User: What is the target, and where does the binder sit?

Expert: It is a phosphatase from Reichenbachiella, possibly just one domain. The modelled site is mostly helical, with hydrophobic side chains flanked by charged ones.

User: Here is the target: MNPLFSGECEAILFDMDGVIIDSEPICREVVDEMLHERGVAITADIHNTYVGQKTSVMWKDFILRFAWQEDYRSLTEESDHRYLTYIEERSLAPIAGILDLLEHFQSLHKKMIVASSATGYNIRLVLDKFGISKYFTGYVSSDEVKQAKPNPDIFLLAAERLGLKAHQCVVIEDSHNGILAAQAAGMQSIGYQNVNSGKQDLSQATVVVNALYEIKDIVC

And the starting 65-residue minibinder: MSAELQKAIYALLQFLSPDEKEKALDALFAAQEKRKAAGNDDFSLELFLDALKSGVTDDDRYYGR

Here is the predicted structure of the unmutated complex.
Amino acid sequence: MNPLFSGECEAILFDMDGVIIDSEPICREVVDEMLHERGVAITADIHNTYVGQKTSVMWKDFILRFAWQEDYRSLTEESDHRYLTYIEERSLAPIAGILDLLEHFQSLHKKMIVASSATGYNIRLVLDKFGISKYFTGYVSSDEVKQAKPNPDIFLLAAERLGLKAHQCVVIEDSHNGILAAQAAGMQSIGYQNVNSGKQDLSQATVVVNALYEIKDIVC
Amino acid sequence: MSAELQKAIYALLQFLSPDEKEKALDALFAAQEKRKAAGNDDFSLELFLDALKSGVTDDDRYYGR
């Protein structure tokens, strides 16, 4: 039996949110905290409608929903700040299986890079928090591309920084748009079914896994 | 914007796809920003509907920079 991606795979391109850090519960806690301060609450179903959307879009929607007079920019800045403070100050672990996976790929001499919709500051904070910067050649952030996933730009730039062609790269993603971005880049992908990412259509992924530990059996 | 108007706009937004909703919200808040800058903070359902109807080009979709 031939493991998928072996032989041609020289690099692994990691999404961050929902793959390295389980960021959705943190975002929910920050949002709920800010809503509670304003005397309101929302259900998990309503939270799920915002998964994957820009924070500014969510705050614009809440301003209308709750008839607030606040500036959405102030709300966005505050929620972004609280999110980063949460990461800095709380005891957090990366998503189960990530540390083992990083050791595995390092032992196979695979190049590794983060390609994330987060800002460069957010990426550095997460990688430093988990002590995993040493595994990655670097990162590509939303600051460095003009078009977000599902456009392939972020993954194409990541491959370029590694000096590799698309067929030499495998993407690990938890989102519909991330899988479509990998496909548009001409890259194979592993869709990680993260229960906190809401319903994501990962059907276009080369392979779908339910735990990051499974990836060690796929990429050898 | 009155509470009744905000609730009406919110209700209309629930019929949109996520991409359409983002565009509508951006158009709405960009229009409101231009009116505030001109010293007129009136915002109306008509202005919102006109922003939706304007046929946003790719350039017009990036309000407020």
């Amino acid at each position: 039996m031939n493991p998928l991606f072996s032989g041609e795979c020289e690099a692994i391109l990691f999404d961050m949110d929902g793959v390295i850090i389980d960021s959705e519960p943190i975002c929910r806690e920050v949002v709920d905290e800010m809503l509670h301060e304003r005397g309101v609450a929302i259900t998990a179903d309503i939270h799920n409608t915002y998964v994957g959307q820009k924070t500014s879009v969510m705050w614009k929607d809440f301003i209308l929903r709750f008839a607030w007079q606040e500036d959405y920019r102030s709300l966005t800045e505050e929620s972004d700040h609280r999110y980063l403070t949460y990461i800095e100050e709380r005891s957090l672990a990366p998503i189960a299986g990530i540390l083992d996976l990083l050791e595995h790929f390092q032992s196979l001499h695979k190049k590794m890079i983060v390609a994330s919709s987060a800002t460069g500051y957010n990426i550095r904070l997460v990688l430093d928090k988990f002590g995993i910067s040493k595994y990655f050649t670097g990162y590509v952030s939303s600051d460095e591309v003009k078009q977000a996933k599902p456009n392939p730009d972020i993954f194409l730039l990541a491959a370029e920084r590694l000096g590799l062609k698309a067929h030499q790269c495998v993407v690990i993603e938890d989102s519909h748009n991330g899988i479509l971005a990998a496909q548009a880049a001409g890259m194979q992908s592993i869709g990680y079914q993260n229960v906190n990412s809401g319903k994501q259509d990962l059907s276009q992924a080369t392979v779908v896994v339910n735990a990051l530990y499974e990836i060690k059996d796929i990429v050898c | 914007m009155s509470a009744e108007l905000q609730k009406a706009i919110y209700a209309l937004l629930q019929f949109l796809s996520p991409d359409e909703k983002e565009k509508a919200l951006d158009a709405l808040f960009a229009a409101q920003e231009k009116r505030k800058a001109a010293g007129n903070d009136d915002f109306s359902l008509e202005l919102f509907l006109d922003a939706l109807k304007s046929g946003v080009t790719d350039d017009d979709r990036y309000y407020g920079r």

Expert: Binder helices 1 and 2 meet the target around its Lys60, Ile63 and Leu64. All structures and binding changes here are computed, and none is confirmed by measurement.

User: What does Leu28Ile/Phe29His do to the binder?

Expert: It brings a large predicted loss. In helix 2, Leu28 originally rests on target Leu64, and Phe29 against target Lys60, Ile63, Leu64 and Tyr72. The candidate has no reliable placement. Smaller, polar histidine may suit that greasy patch poorly, though Ile28 could contribute.

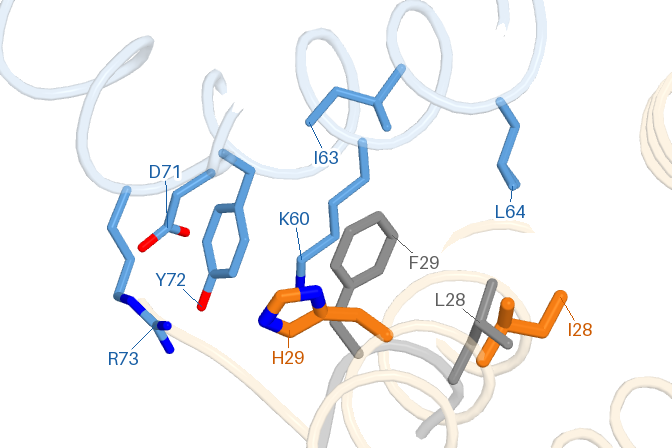
Phe29His and Leu28Ile near target Lys60, Ile63, Leu64 and Tyr72, with old side chains gray, new ones orange and target residues blue. Only one of the repeated predictions is pictured each time, with dashes for its possible hydrogen bonds; some don't hold up in repeat predictions, and the text doesn't count them.

User: And Lys7Ala/Leu25Ile/Phe29Ile?

Expert: Computed binding goes down sharply, leaving the binder's position uncertain. Lys7 in helix 1 only grazes target Leu64, while Leu25 in helix 2 lies on target Lys60. Isoleucine keeps positions 25 and 29 hydrophobic, so shape may matter too. The starting sequence remains the working design.

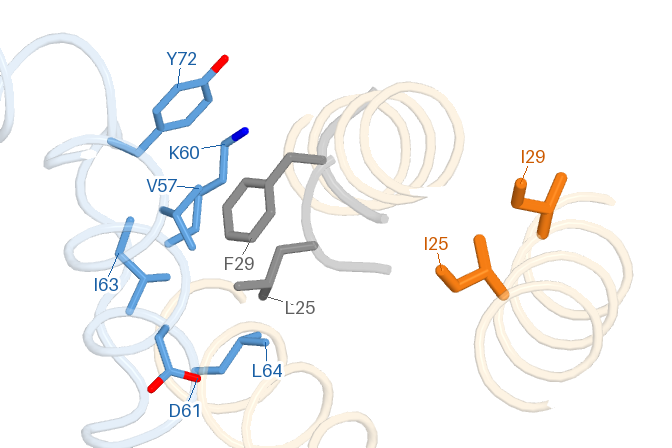
Phe29Ile and Leu25Ile, overlaid on the earlier pose, near target Lys60, Ile63, Leu64 and Tyr72.

User: How about Gln6Leu/Lys7Arg/Glu33Gln?

Expert: It is disfavored by the calculation, and no dependable pose emerges. Gln6 in helix 1 normally hydrogen-bonds to target Gln69 and the backbone of target Ile63 and Trp68, which leucine's side chain cannot do. Neutralizing Glu33 also rules out its salt bridge with target Arg73. Either could explain the loss.

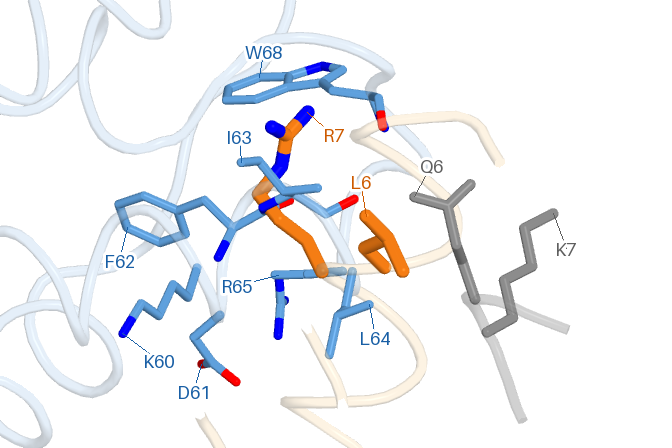
Gln6Leu and Lys7Arg, overlaid on the earlier pose, near target Ile63, Leu64 and Trp68.

User: What happens with Met1Phe/Leu28Phe?

Expert: Predicted affinity is essentially unchanged. Residue 1 bonds to target Gln69 through its backbone, which phenylalanine preserves, and Phe28 covers target Leu64 as leucine does. Binder Lys7 now touches target Ala67, but neither mutation is kept.

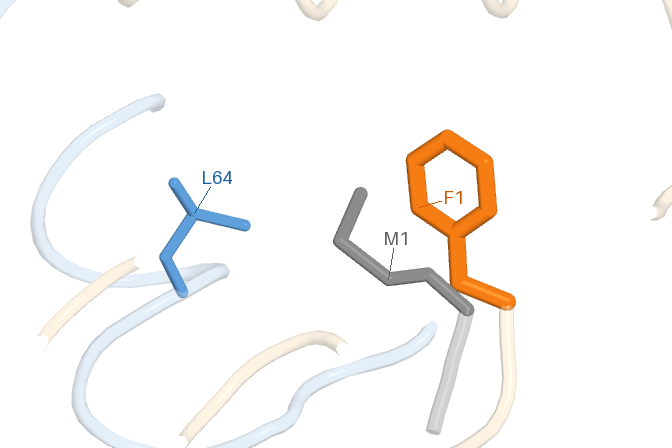
Met1Phe, shown with target Leu64.

User: And Pro18Ile/Gln32Ile/Ala38Gly?

Expert: Computed binding holds about level. None of these helix 2 positions starts with a stable contact, and Ile18 merely brushes target Gln53. Binder Glu33 now leans on target Arg73 but also nears the like-charged target Asp71. The working design stays.

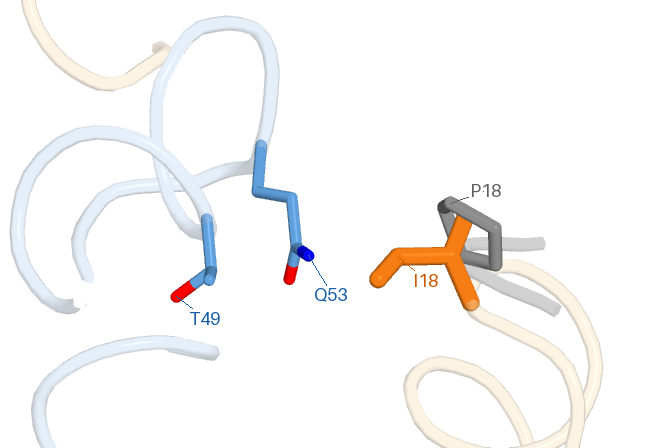
Pro18Ile near target Thr49 and Gln53.

User: What about Gln6Asp/Lys7Leu/Phe29Leu?

Expert: This candidate is much less likely to bind, by the model, and cannot be placed with confidence. Aspartate is shorter than Gln6 and lacks its amide donor for the target's backbone carbonyls. Leucine offers the hydrophobic patch less surface than Phe29. Their effects cannot be separated.

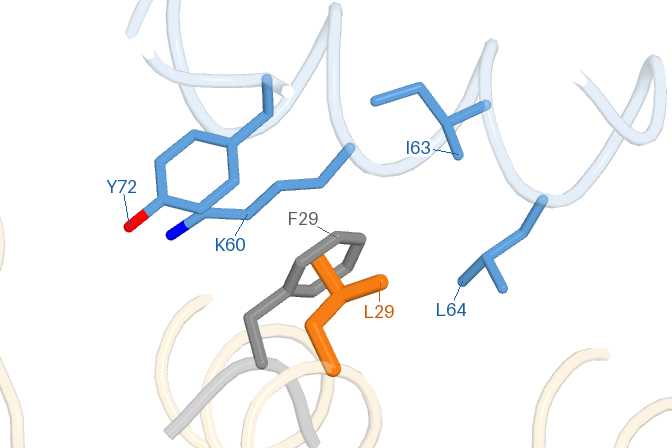
Phe29Leu near target Lys60, Ile63, Leu64 and Tyr72.

User: How does Gln6Thr/Phe29Gln fare?

Expert: Predicted affinity decreases steeply, again without a trustworthy pose. Threonine can hydrogen-bond but probably lacks Gln6's reach, and Gln29 offers a polar amide where a ring meets target Ile63 and Leu64.

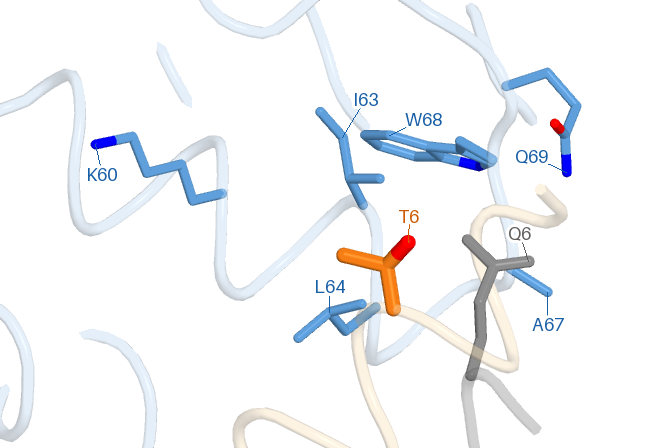
Gln6Thr, overlaid on the earlier pose, near target Ile63, Trp68 and Gln69.

User: And Met1Arg/Glu33Asp?

Expert: That is a predicted gain, and it becomes the working design. Residue 1 loses its backbone bond to target Gln69, while the shorter Asp33 retains the salt bridge with target Arg73. These contacts do not explain the improvement.

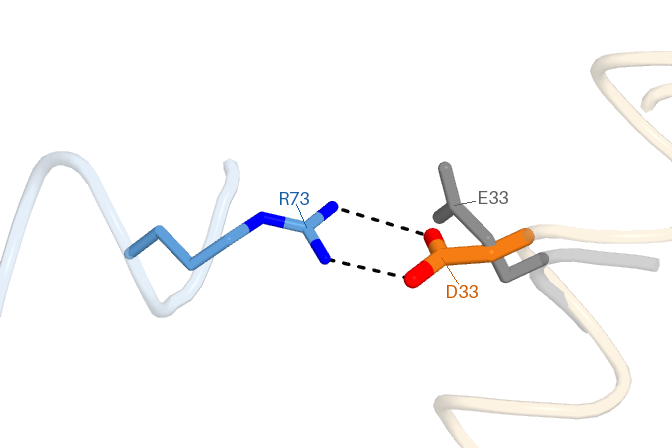
Glu33Asp beside target Arg73.

User: What does Ala8Thr/Tyr62Asp do?

Expert: Computed binding goes up, so both mutations carry forward. Neither position 8 in helix 1 nor position 62 in the tail loop holds a steady target contact, before or after. The pose shifts, but the cause of the gain is unclear.

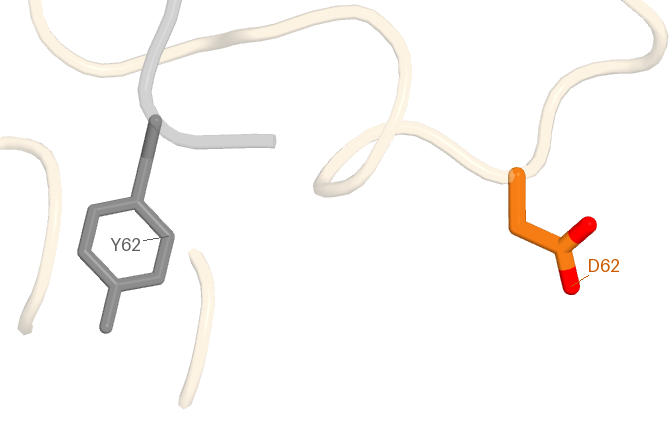
Tyr62Asp, with the old binder overlaid on the new pose and no target residue near enough to draw.

User: How about Tyr10His/Leu25Ala?

Expert: The calculation strongly disfavors it and finds no convincing pose. In the working design, Tyr10 in helix 1 lies against target Asp61, Leu64 and Arg65, hydrogen-bonding to the last, and Leu25 covers target Lys60. Both replacements are smaller, so lost packing is a plausible cause.

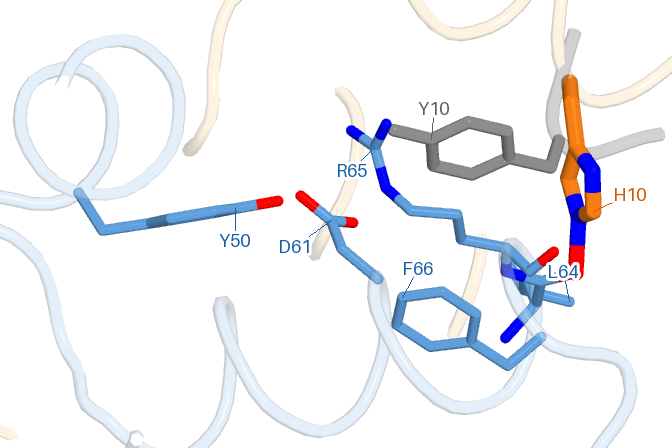
Tyr10His near target Asp61, Leu64 and Arg65.

User: And Arg1Met/Tyr10Phe/Leu47Ser?

Expert: Predicted affinity increases, making this the working design. Restored Met1 regains the backbone bond to target Gln69. Phe10 keeps tyrosine's packing without its hydrogen bond, suggesting the hydroxyl is dispensable. Position 47 in helix 3 stays off the interface.

The pose also moves: binder Leu25 now reaches target Asp61 and Leu64, binder Asp62 meets target Lys54, and binder Phe43 leaves target Leu64. No single mutation can take the credit.

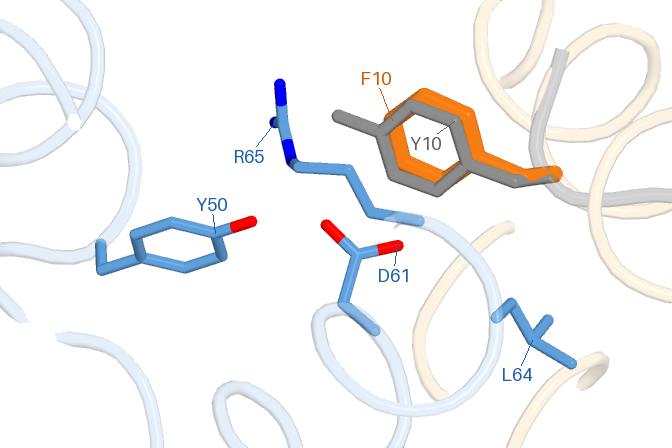
Tyr10Phe near target Tyr50, Asp61, Leu64 and Arg65.

User: What happens with Phe29Gln/Asp62Ser/Arg65Lys?

Expert: It gives a predicted loss. Gln29 still touches target Lys60 and Tyr72 but gives up Ile63 and Leu64. In the working design, binder Asp62 now sits against target Lys54, Thr55 and Ser56, hydrogen-bonding to the latter two; serine keeps none of this. Lysine also drops binder Arg65's salt bridge with target Glu24. Any of these could contribute.

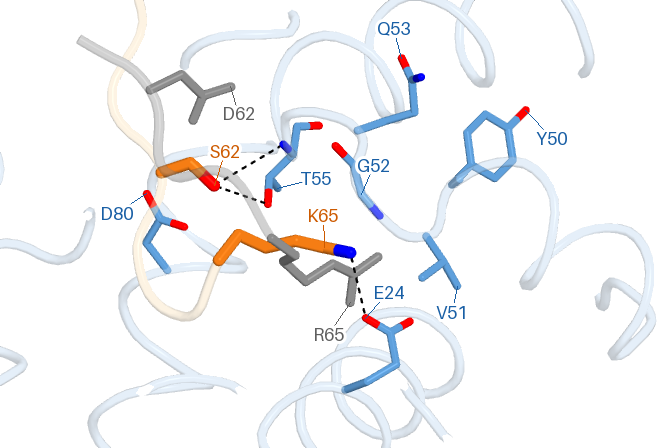
Arg65Lys and Asp62Ser, with target residues including Glu24, Gln53 and Thr55.

User: And Ala3Pro/Ser54Ala?

Expert: This one is less likely to bind, by the model. Position 3 skims target Ala67 either way, and binder position 54 in helix 3 has no lasting contact. Proline might disturb the start of helix 1, but the contacts offer no explanation.

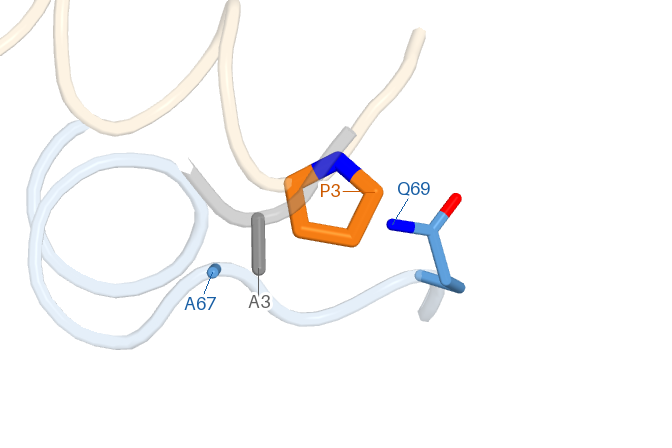
Ala3Pro near target Ala67 and Gln69.

User: What about Leu25Gln/Tyr63Trp/Arg65Phe?

Expert: Predicted affinity stays about the same, so the working design stands. Gln25 remains on target Lys60, leaves Leu64, and hydrogen-bonds to target Asp61 and the Val57 backbone. The binder's tail loses Tyr63's contacts with target Asp17 and Ala118, and Arg65's bridge to target Glu24. As the pose shifts, binder Ile9 and Phe43 settle on target Leu64, while Met1, Lys7 and Asp62 lose contacts. Gains and losses may cancel.

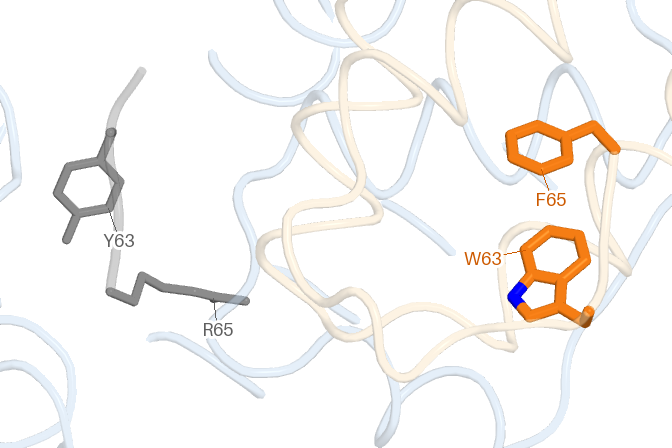
Arg65Phe and Tyr63Trp, with the old binder overlaid on the new pose and no target residue near enough to draw.

User: And Ala3Pro/Asp26Phe/Ala31Arg?

Expert: Computed binding goes down a long way. In helix 2, Phe26 hardly reaches target Lys60, where aspartate forms a salt bridge. Pro3 still skims target Ala67, and position 31 stays off the interface. The pose changes, separating binder Leu25 from target Leu64 and binder Asp62 from target Lys54 and the Thr55 backbone. The missing charge pair may matter, though Ala3Pro also appears in another loss.

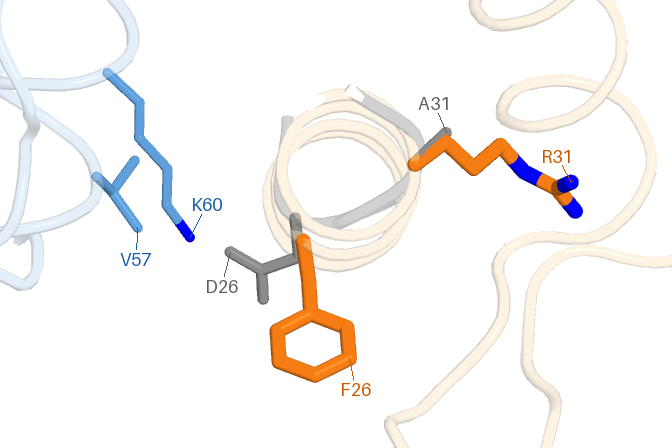
Asp26Phe and Ala31Arg, with target Val57 and Lys60.

User: Which design is best overall?

Expert: The one carrying Ala8Thr/Tyr10Phe/Glu33Asp/Leu47Ser/Tyr62Asp. It shows a large predicted gain over the start, with a confidently modelled interface.

Its sequence: MSAELQKTIFALLQFLSPDEKEKALDALFAAQDKRKAAGNDDFSLESFLDALKSGVTDDDRDYGR

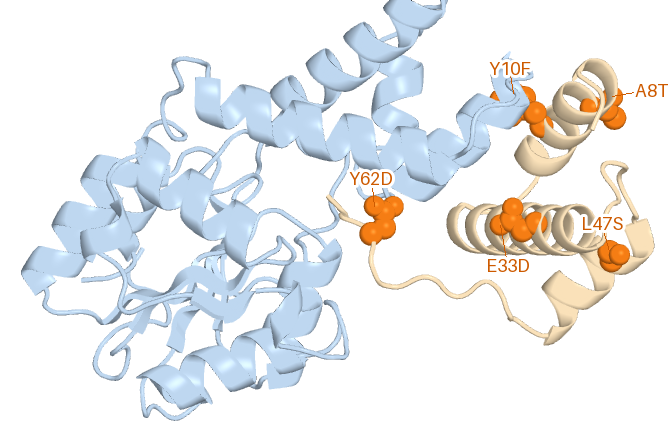
The final complex, with the target pale blue, the binder pale orange and side chains that differ from the start as orange spheres.

User: What does this target want from a binder?

Expert: The predictions favor hydrophobic cover around target Leu64: phenylalanine at binder positions 10 and 29, with leucine at 25 and 28. Tyrosine also fits at 10, and Gln25 and Phe28 each appear in a candidate with little predicted change. Beside that patch, they favor Gln6, whose long amide reaches the target backbone.

Complementary charges line the edge: binder Lys21 with target Asp61, and binder Glu22, Asp26 and Asp33 with target Lys54, Lys60 and Arg73. In the tail, Asp62 supplies hydrogen bonds, while Tyr63 and Arg65 seem more replaceable.

The predictions argue against replacing Gln6 or Phe29, shrinking positions 10 and 25 together, removing the negative charge at 26 or 33, and placing proline at 3. Each of these changes comes with other mutations, so its individual effect remains an inference.